Engineer: The target is dynein light chain from Nesidiocoris tenuis: MAPFCWVKFSDMSPEMQLDALSVALEGHQKFDSEMNLARHIKTRFDRKYRRFWHCTVGRDFGSYVSHVGKRFIYFHVDQYAILLFKSKSESRKESTNPIERVHHSGQT

The starting design is an 88-residue minibinder: EPILALVQEDEDGSKLRVYLLKDINREAREIFRKNARLADPEDPNVFELTKEEFKKIVEEAEEKFGDRVVFVLQGGKPASSFRDFLLQ

This is the structural model for those sequences.
């Protein structure tokens, strides 16, 4: 039975969103724990899109984070809520400004 | 191996835009090509279609690929399943 997948919010390009979903679905089949799934997703995105990505996998949680623009996705795979975003690697006076987001997974 | 499509509604909800993975199964891409139109002639992975056309694509894809096909909904409107989305 195909999982129900739903992107609640993202500022990523569609291609990057599909990458996130693809990696999450692959990990969902391979790993038994939320921690291992989160590590899988974070590690794959660090490799493809450069560090530092952060991933949280749970069932129902709130979050509020600062992130690099166009590098945020909050989505569901069945009952799991997944947050994936990139933080800036170091402080810069003139570089990117983080974008802060507030999200809640409990809407279903 | 899942066959992924990202589904967006347009601003007024009258049409859908569907994004496919670049390396999507060729047979799955053909189902979209024969039932929908490219949204951008420069991008062979983006389709524009009505909800009626999309329902037909879903039926064909599920018949051919079963549970390998995953349609990912984008947006803040919750549904309990993809099927419920199509009925709304």
């Amino acid at each position: 039975m195909a999982p129900f997948c739903w992107v609640k919010f993202s500022d990523m390009s569609p291609e990057m969103q599909l990458d996130a979903l693809s990696v999450a679905l692959e990990g969902h089949q391979k790993f038994d724990s939320e921690m291992n799934l989160a590590r899988h997703i974070k590690t794959r995105f660090d490799r493809k899109y450069r560090r530092f990505w952060h991933c949280t996998v749970g069932r129902d949680f709130g979050s509020y984070v600062s992130h690099v623009g166009k590098r945020f996705i909050y989505f569901h795979v069945d009952q799991y809520a997944i947050l994936l975003f990139k933080s800036k690697s170091e402080s810069r006076k003139e570089s990117t400004n983080p974008i802060e987001r507030v999200h809640h997974s409990g809407q279903t | 191996e899942p066959i992924l499509a990202l589904v967006q509604e347009d601003e007024d909800g009258s049409k859908l835009r569907v994004y496919l993975l670049k390396d999507i199964n060729r047979e799955a891409r053909e189902i979209f090509r024969k039932n929908a139109r490219l949204a951008d002639p420069e991008d062979p992975n983006v389709f524009e279609l009505t909800k009626e056309e999309f329902k037909k694509i879903v039926e064909e894809a599920e018949e051919k690929f079963g549970d390998r096909v995953v349609f990912v909904l984008q947006g803040g409107k919750p549904a309990s399943s993809f099927r419920d989305f199509l009925l709304q």

Where do they meet?

Analyst: Along the target's opening loop, M1 to F4, its strand from C5 to V7, and a helical face that includes L18, L21 and L25. The binder's fourth strand pairs with the target strand, while its first lies against the helix. Every structure and binding outcome here is a prediction from modeling, with nothing measured.

Engineer: In the first round, would L to T at position 73 tighten or loosen the grip?

Analyst: Binder L73 touches target F4 and makes backbone hydrogen bonds with C5 and V7. The swap is predicted to loosen it. Threonine keeps only the V7 bond, and is probably too small and polar for this spot.

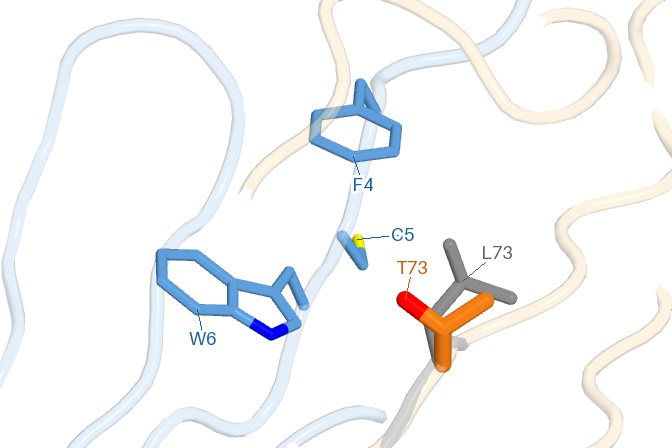
L to T at position 73 near target F4, C5 and W6, with the old side chain gray, the new one orange and the target blue. Here and below, any dashes link polar atoms that lie close in one sampled model; the text goes by what most predictions agree on, which may be fewer bonds.

Engineer: Suppose I introduce V to Y at position 70. What happens to binding?

Analyst: Binder V70 rests against target P3, C5 and L25. Predicted binding stays put. Tyrosine keeps P3 and L25 but loses C5, and binder L73 loses its F4 contact and C5 bond. Binder L4 gains target L18, perhaps compensating.

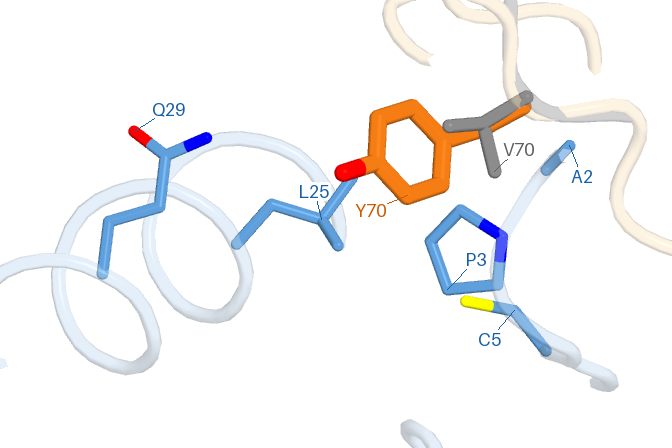
V to Y at position 70, near target P3, C5 and L25.

Engineer: Is G to M at position 76 harmful or helpful?

Analyst: This binder loop glycine only grazes target W6. Neither, the predictions suggest. The methionine's backbone hydrogen-bonds to W6, and binder K77 and P78 gain W6 and F4 respectively. But L73 again loses its F4 contact and C5 bond, so the changes may cancel.

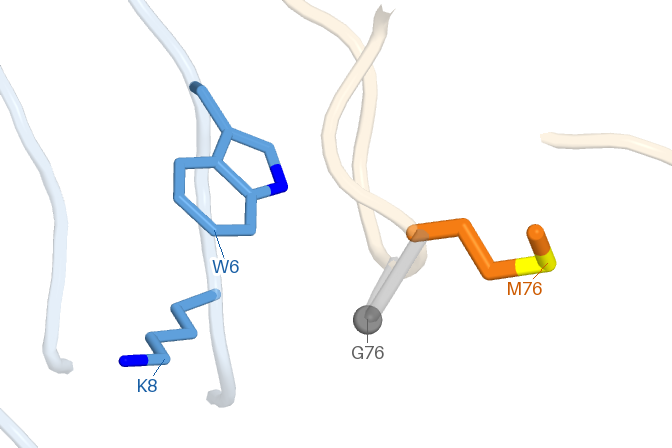
G to M at position 76, near target W6 and K8.

Engineer: Would V to Q at position 70 tighten or loosen the grip?

Analyst: The parent sequence still has valine there, against target P3, C5 and L25. Loosen it, in the model. Glutamine trades that packing for a hydrogen bond to the P3 backbone, and binder L73 loses its C5 bond. An amide seems a poor match for this greasy patch.

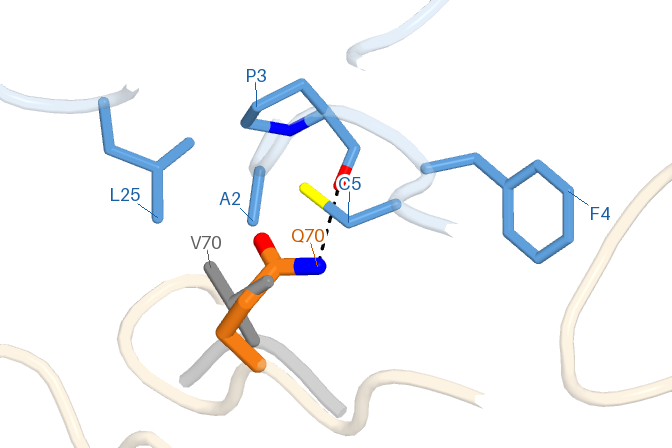
V to Q at position 70, near target P3, C5 and L25.

Engineer: What happens with S to K at position 80?

Analyst: Binder S80 sits in a loop, just brushing target F4. Binding is expected to hold steady. Lysine is equally peripheral, which probably explains it, although binder L4 does pick up target L18.

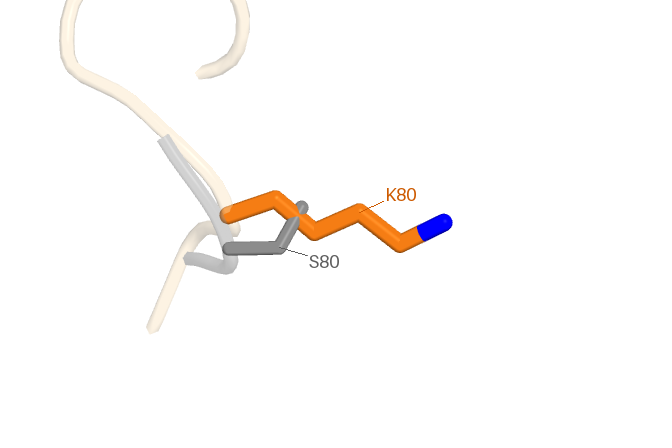
S to K at position 80, with no target residue close enough to draw.

Engineer: Is L to I at position 73 harmful or helpful?

Analyst: That leucine has target F4 and the backbone bonds with C5 and V7. Helpful, the model says, and the swap enters the parent sequence. Isoleucine keeps both bonds and leans on W6 instead of F4. Binder L4 gains L18, while G75 loses its V7 bond. Isoleucine and threonine both branch near the backbone, which suits strands, so isoleucine's greater hydrophobic bulk is the likely difference.

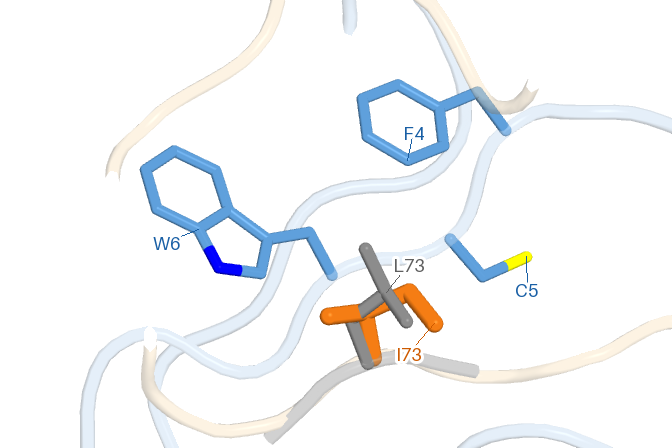
L to I at position 73, near target F4, C5 and W6.

Engineer: Would P to Y at position 2 tighten or loosen the grip?

Analyst: Binder P2 has no lasting contact with the target. The predicted grip tightens, so tyrosine joins I73 in the parent sequence. Its ring reaches target P3, L25 and Q29, apparently covering surface that proline leaves bare.

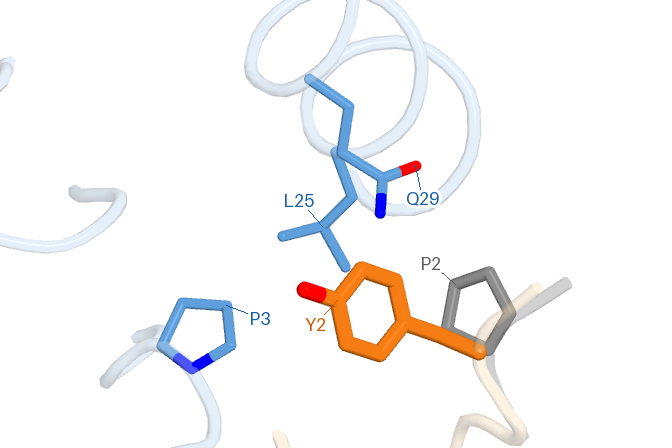
P to Y at position 2, near target P3, L25 and Q29.

Engineer: Suppose the next round brings S to I at position 81?

Analyst: Binder S81 has only a glancing contact with target F4. Predicted binding falls sharply. Isoleucine makes no stable contact, and neighboring binder F82 comes off F4. The branched side chain may distort the loop, though the contacts alone hardly explain so large a drop.

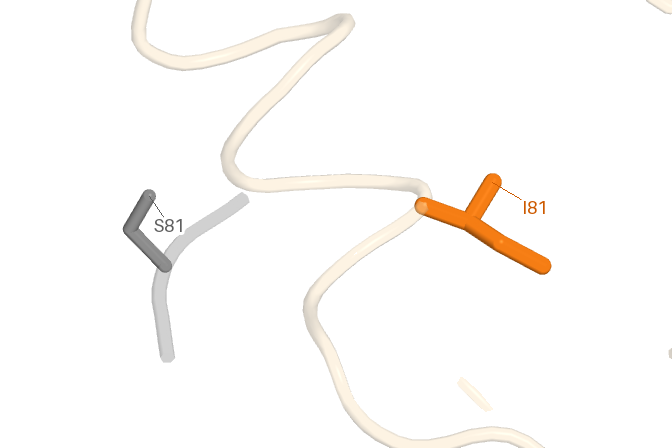
S to I at position 81, with the old binder laid onto the new pose and no target residue close enough to draw.

Engineer: Is S to A at position 80 harmful or helpful?

Analyst: This is the serine at the fringe of target F4. Neither, going by the prediction. Alanine skims F4 just as lightly. With lysine also tolerated, this side chain seems to matter little.

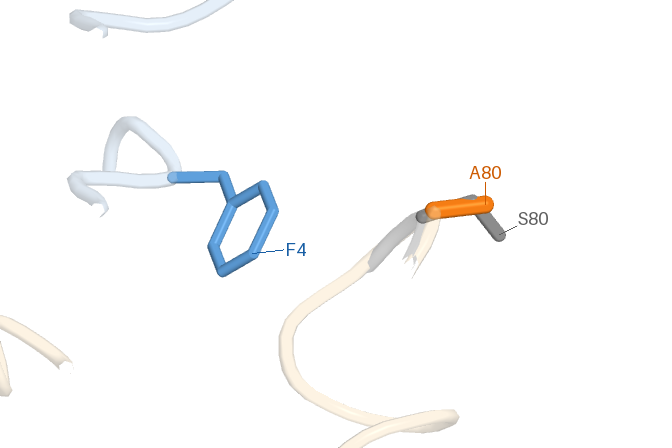
S to A at position 80, near target F4.

Engineer: Would L to M at position 4 tighten or loosen the grip?

Analyst: Binder L4 now nestles among target L18, L21, S22 and L25. Neither, likely, in the model. Methionine keeps them all, presumably because it is similarly large and nonpolar. Elsewhere, binder G75 gains a backbone bond to W6 and Y2 loses Q29.

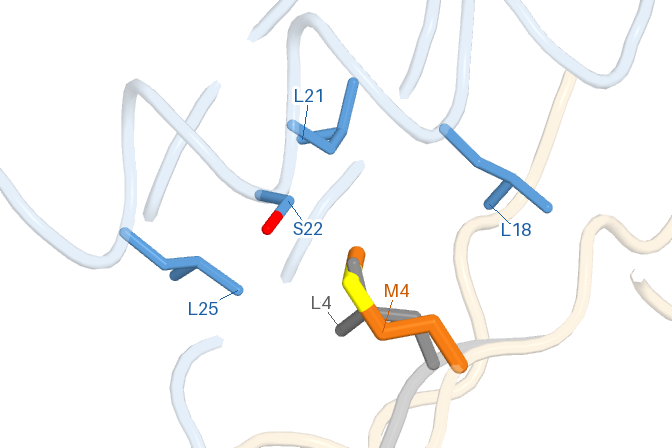
L to M at position 4, near target L18, L21, S22 and L25.

Engineer: What happens with F to L at position 82?

Analyst: Binder F82, on the third helix, lies against target F4. Computed binding stays about level. Leucine hardly reaches F4, but binder I73 now meets that ring and may make up the loss.

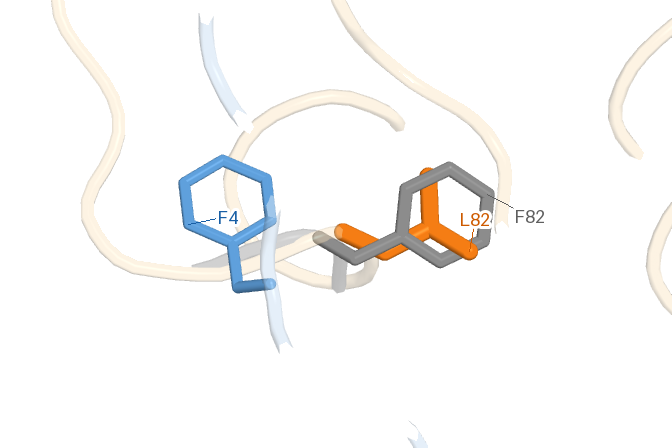
F to L at position 82, near target F4.

Engineer: Are L to I at position 21, D to L at position 67 and V to W at position 70 harmful or helpful together?

Analyst: Binder L21 touches target L18, D67 touches M1 and hydrogen-bonds to its backbone, and V70 meets P3, C5 and L25. Very harmful, by prediction. The model cannot place the binder reliably, so there are no new contacts to read. Tryptophan could be too bulky, but no single swap can be blamed.

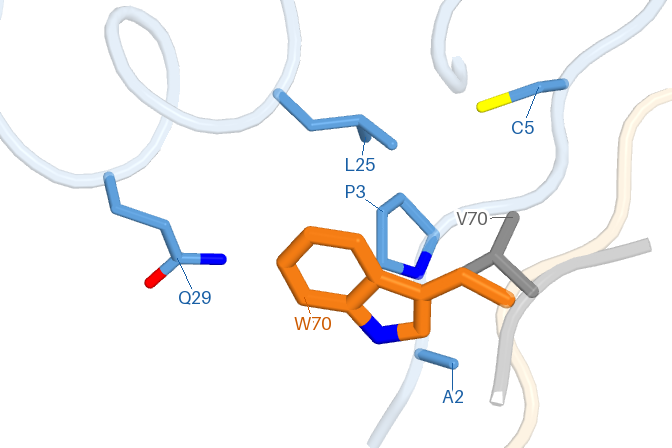
V to W at position 70, one of this round's swaps, near target P3, C5 and L25.

Engineer: Would L to Q at position 4 tighten or loosen the grip?

Analyst: The parent's leucine touches target L18, L21, S22 and L25. The predicted grip loosens greatly. Glutamine keeps only S22 and L25. Since methionine is about as long and is tolerated, the trouble is probably a polar amide among the target's leucines.

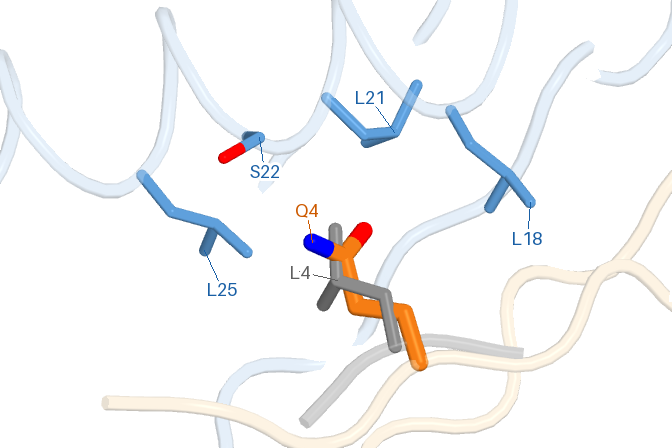
L to Q at position 4, near target L18, L21, S22 and L25.

Engineer: Suppose I introduce V to F at position 70?

Analyst: The valine sits against target P3, C5 and L25. Binding is predicted to decrease. Phenylalanine gains A2 but loses C5. Binder V72 gains W6, while D67 loses its M1 bond and Y2 loses P3 and L25. The rings at 2 and 70 may compete for one patch, which would explain why tyrosine at 70 is tolerated when position 2 is proline.

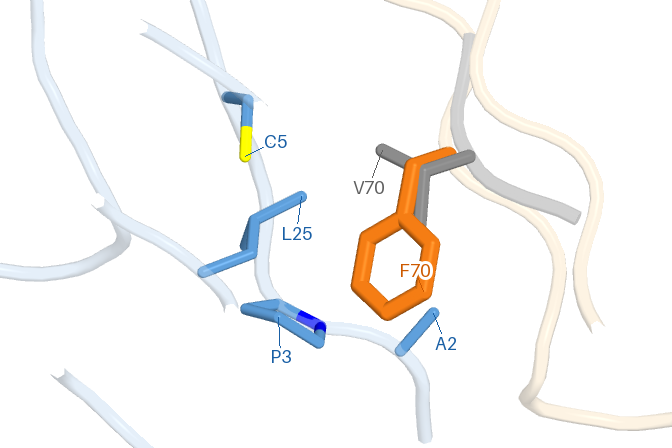
V to F at position 70, near target A2, P3, C5 and L25.

Engineer: Is it harmful or helpful to combine V to T at position 69, A to V at position 79 and S to V at position 81?

Analyst: All are light contacts: binder V69 with target A2, A79 with F4 and W6, and S81 with F4. Severely harmful, the model suggests. T69 still skims A2, but neither new valine holds a contact. Binder I73 loses its C5 bond and F82 loses F4, though V72 gains W6. This resembles the result with isoleucine at 81, but the swaps cannot be separated.

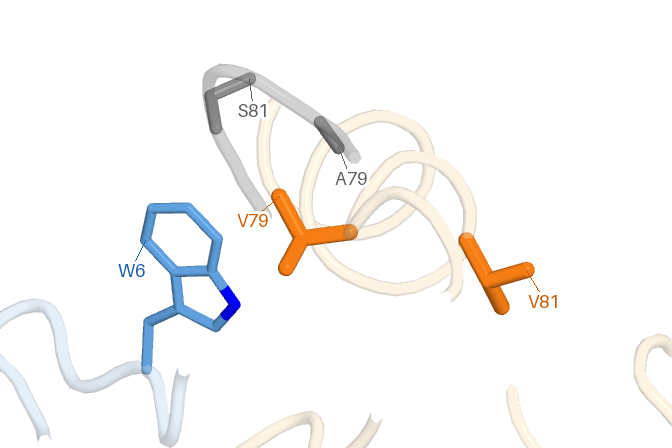
A to V at position 79 and S to V at position 81 near target W6, with the old binder laid onto the new pose.

Engineer: Would L to V at position 21 tighten or loosen the grip?

Analyst: The binder's L21 rests on target L18. Neither, most likely, as modeled. The shorter valine only brushes L18, but binder K22 forms a salt bridge with target E15, possibly offsetting the lost packing.

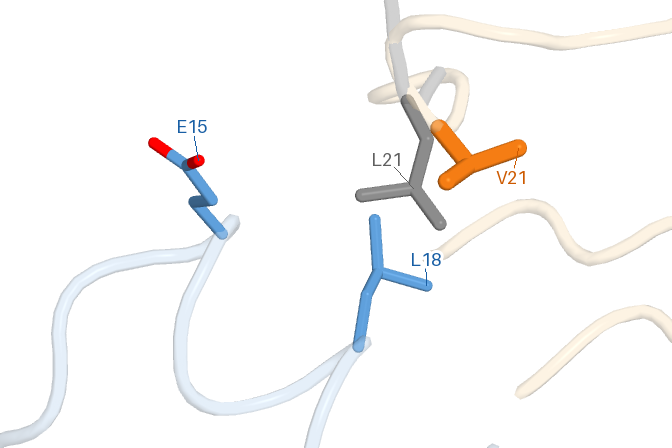
L to V at position 21, near target E15 and L18.

Engineer: What happens with Y to S at position 2?

Analyst: Binder Y2 spans target P3, L25 and Q29. Expected binding drops steeply. Serine manages just a faint touch on L25. Like proline, it seems too short to cover the patch.

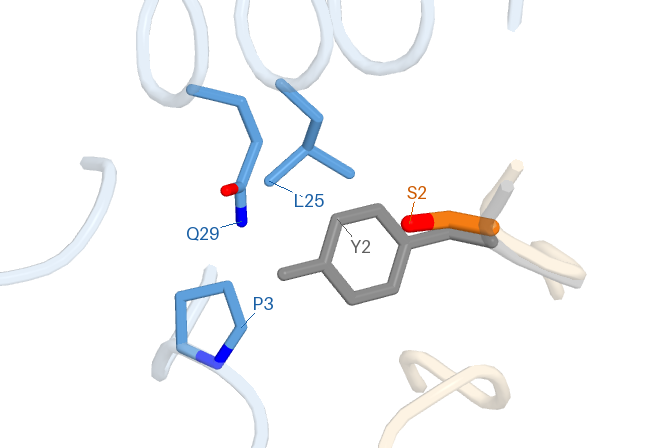
Y to S at position 2, near target P3, L25 and Q29.

Engineer: Are Y to F at position 2, L to M at position 6 and V to F at position 70 jointly harmful or helpful?

Analyst: Binder Y2 covers target P3, L25 and Q29, L6 meets P14, Q17 and L18, and V70 meets P3, C5 and L25. Strongly harmful, according to the prediction. F2 trades P3 for E26, M6 keeps the leucine's partners, and F70 trades C5 for A2. Binder D67 leaves M1, and Q74 loses its hydrogen bond to Q17. F70 is unfavorable alone and probably contributes, but the other swaps' shares are unknown.

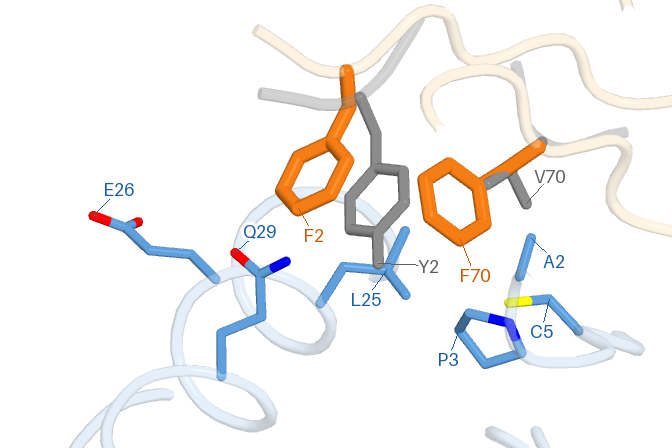
Y to F at position 2 and V to F at position 70, near target P3, L25, E26 and Q29.

Engineer: Would V to A at position 46, A to L at position 61 and V to A at position 72 together tighten or loosen the grip?

Analyst: Binder V46 and A61 make no regular target contact, while V72 touches C5 and L21. Tighten it, the model predicts, and all three enter the parent sequence. A46 and L61 stay off the target, and A72 keeps the valine's partners. The contacts don't explain the gain. The binder's own packing may shift, but no swap can be credited alone.

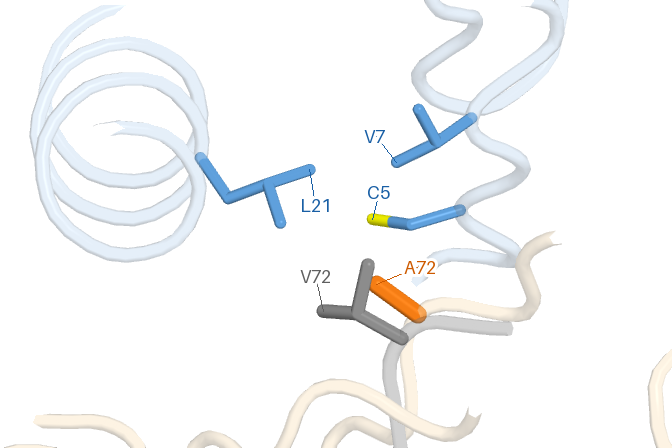
V to A at position 72, near target C5, V7 and L21.

Engineer: Which design comes out best overall?

Analyst: That one, carrying Y2, A46, L61, A72 and I73. It has a confidently modeled interface and far better predicted binding than the start: EYILALVQEDEDGSKLRVYLLKDINREAREIFRKNARLADPEDPNAFELTKEEFKKIVEELEEKFGDRVVFAIQGGKPASSFRDFLLQ

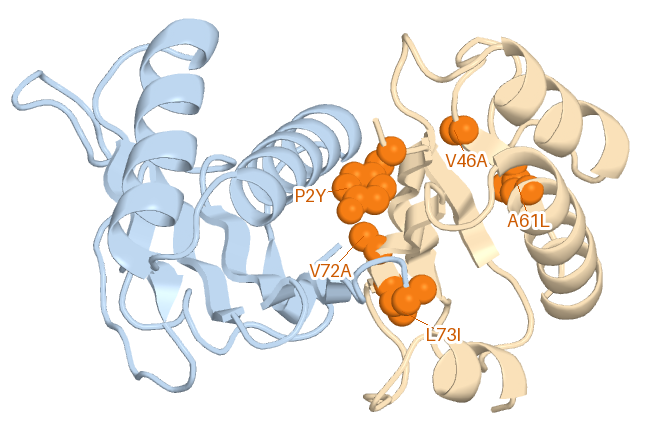
The final complex, with the target pale blue, the binder pale orange and the side chains that differ from the start as orange spheres.

Engineer: So what does this target want from a binder?

Analyst: The predictions favor a paired strand beside a hydrophobic patch. On the binder, isoleucine suits position 73, whose backbone bonds to target C5 and V7. Compact nonpolar residues, valine at 70 and alanine at 72, cover C5 and the nearby helix. Position 4 needs leucine or methionine against that helix, and position 2 does best with tyrosine reaching P3, L25 and Q29. Binder L6 on target L18 and Q74's bond to Q17 persist too, though neither is tested alone.

The predictions argue against glutamine at 4 or 70, threonine at 73, a short side chain at 2, and phenylalanine at 70 alongside Y2. Position 81 is safest left as serine, without branched hydrophobic replacements, while 80 tolerates alanine or lysine.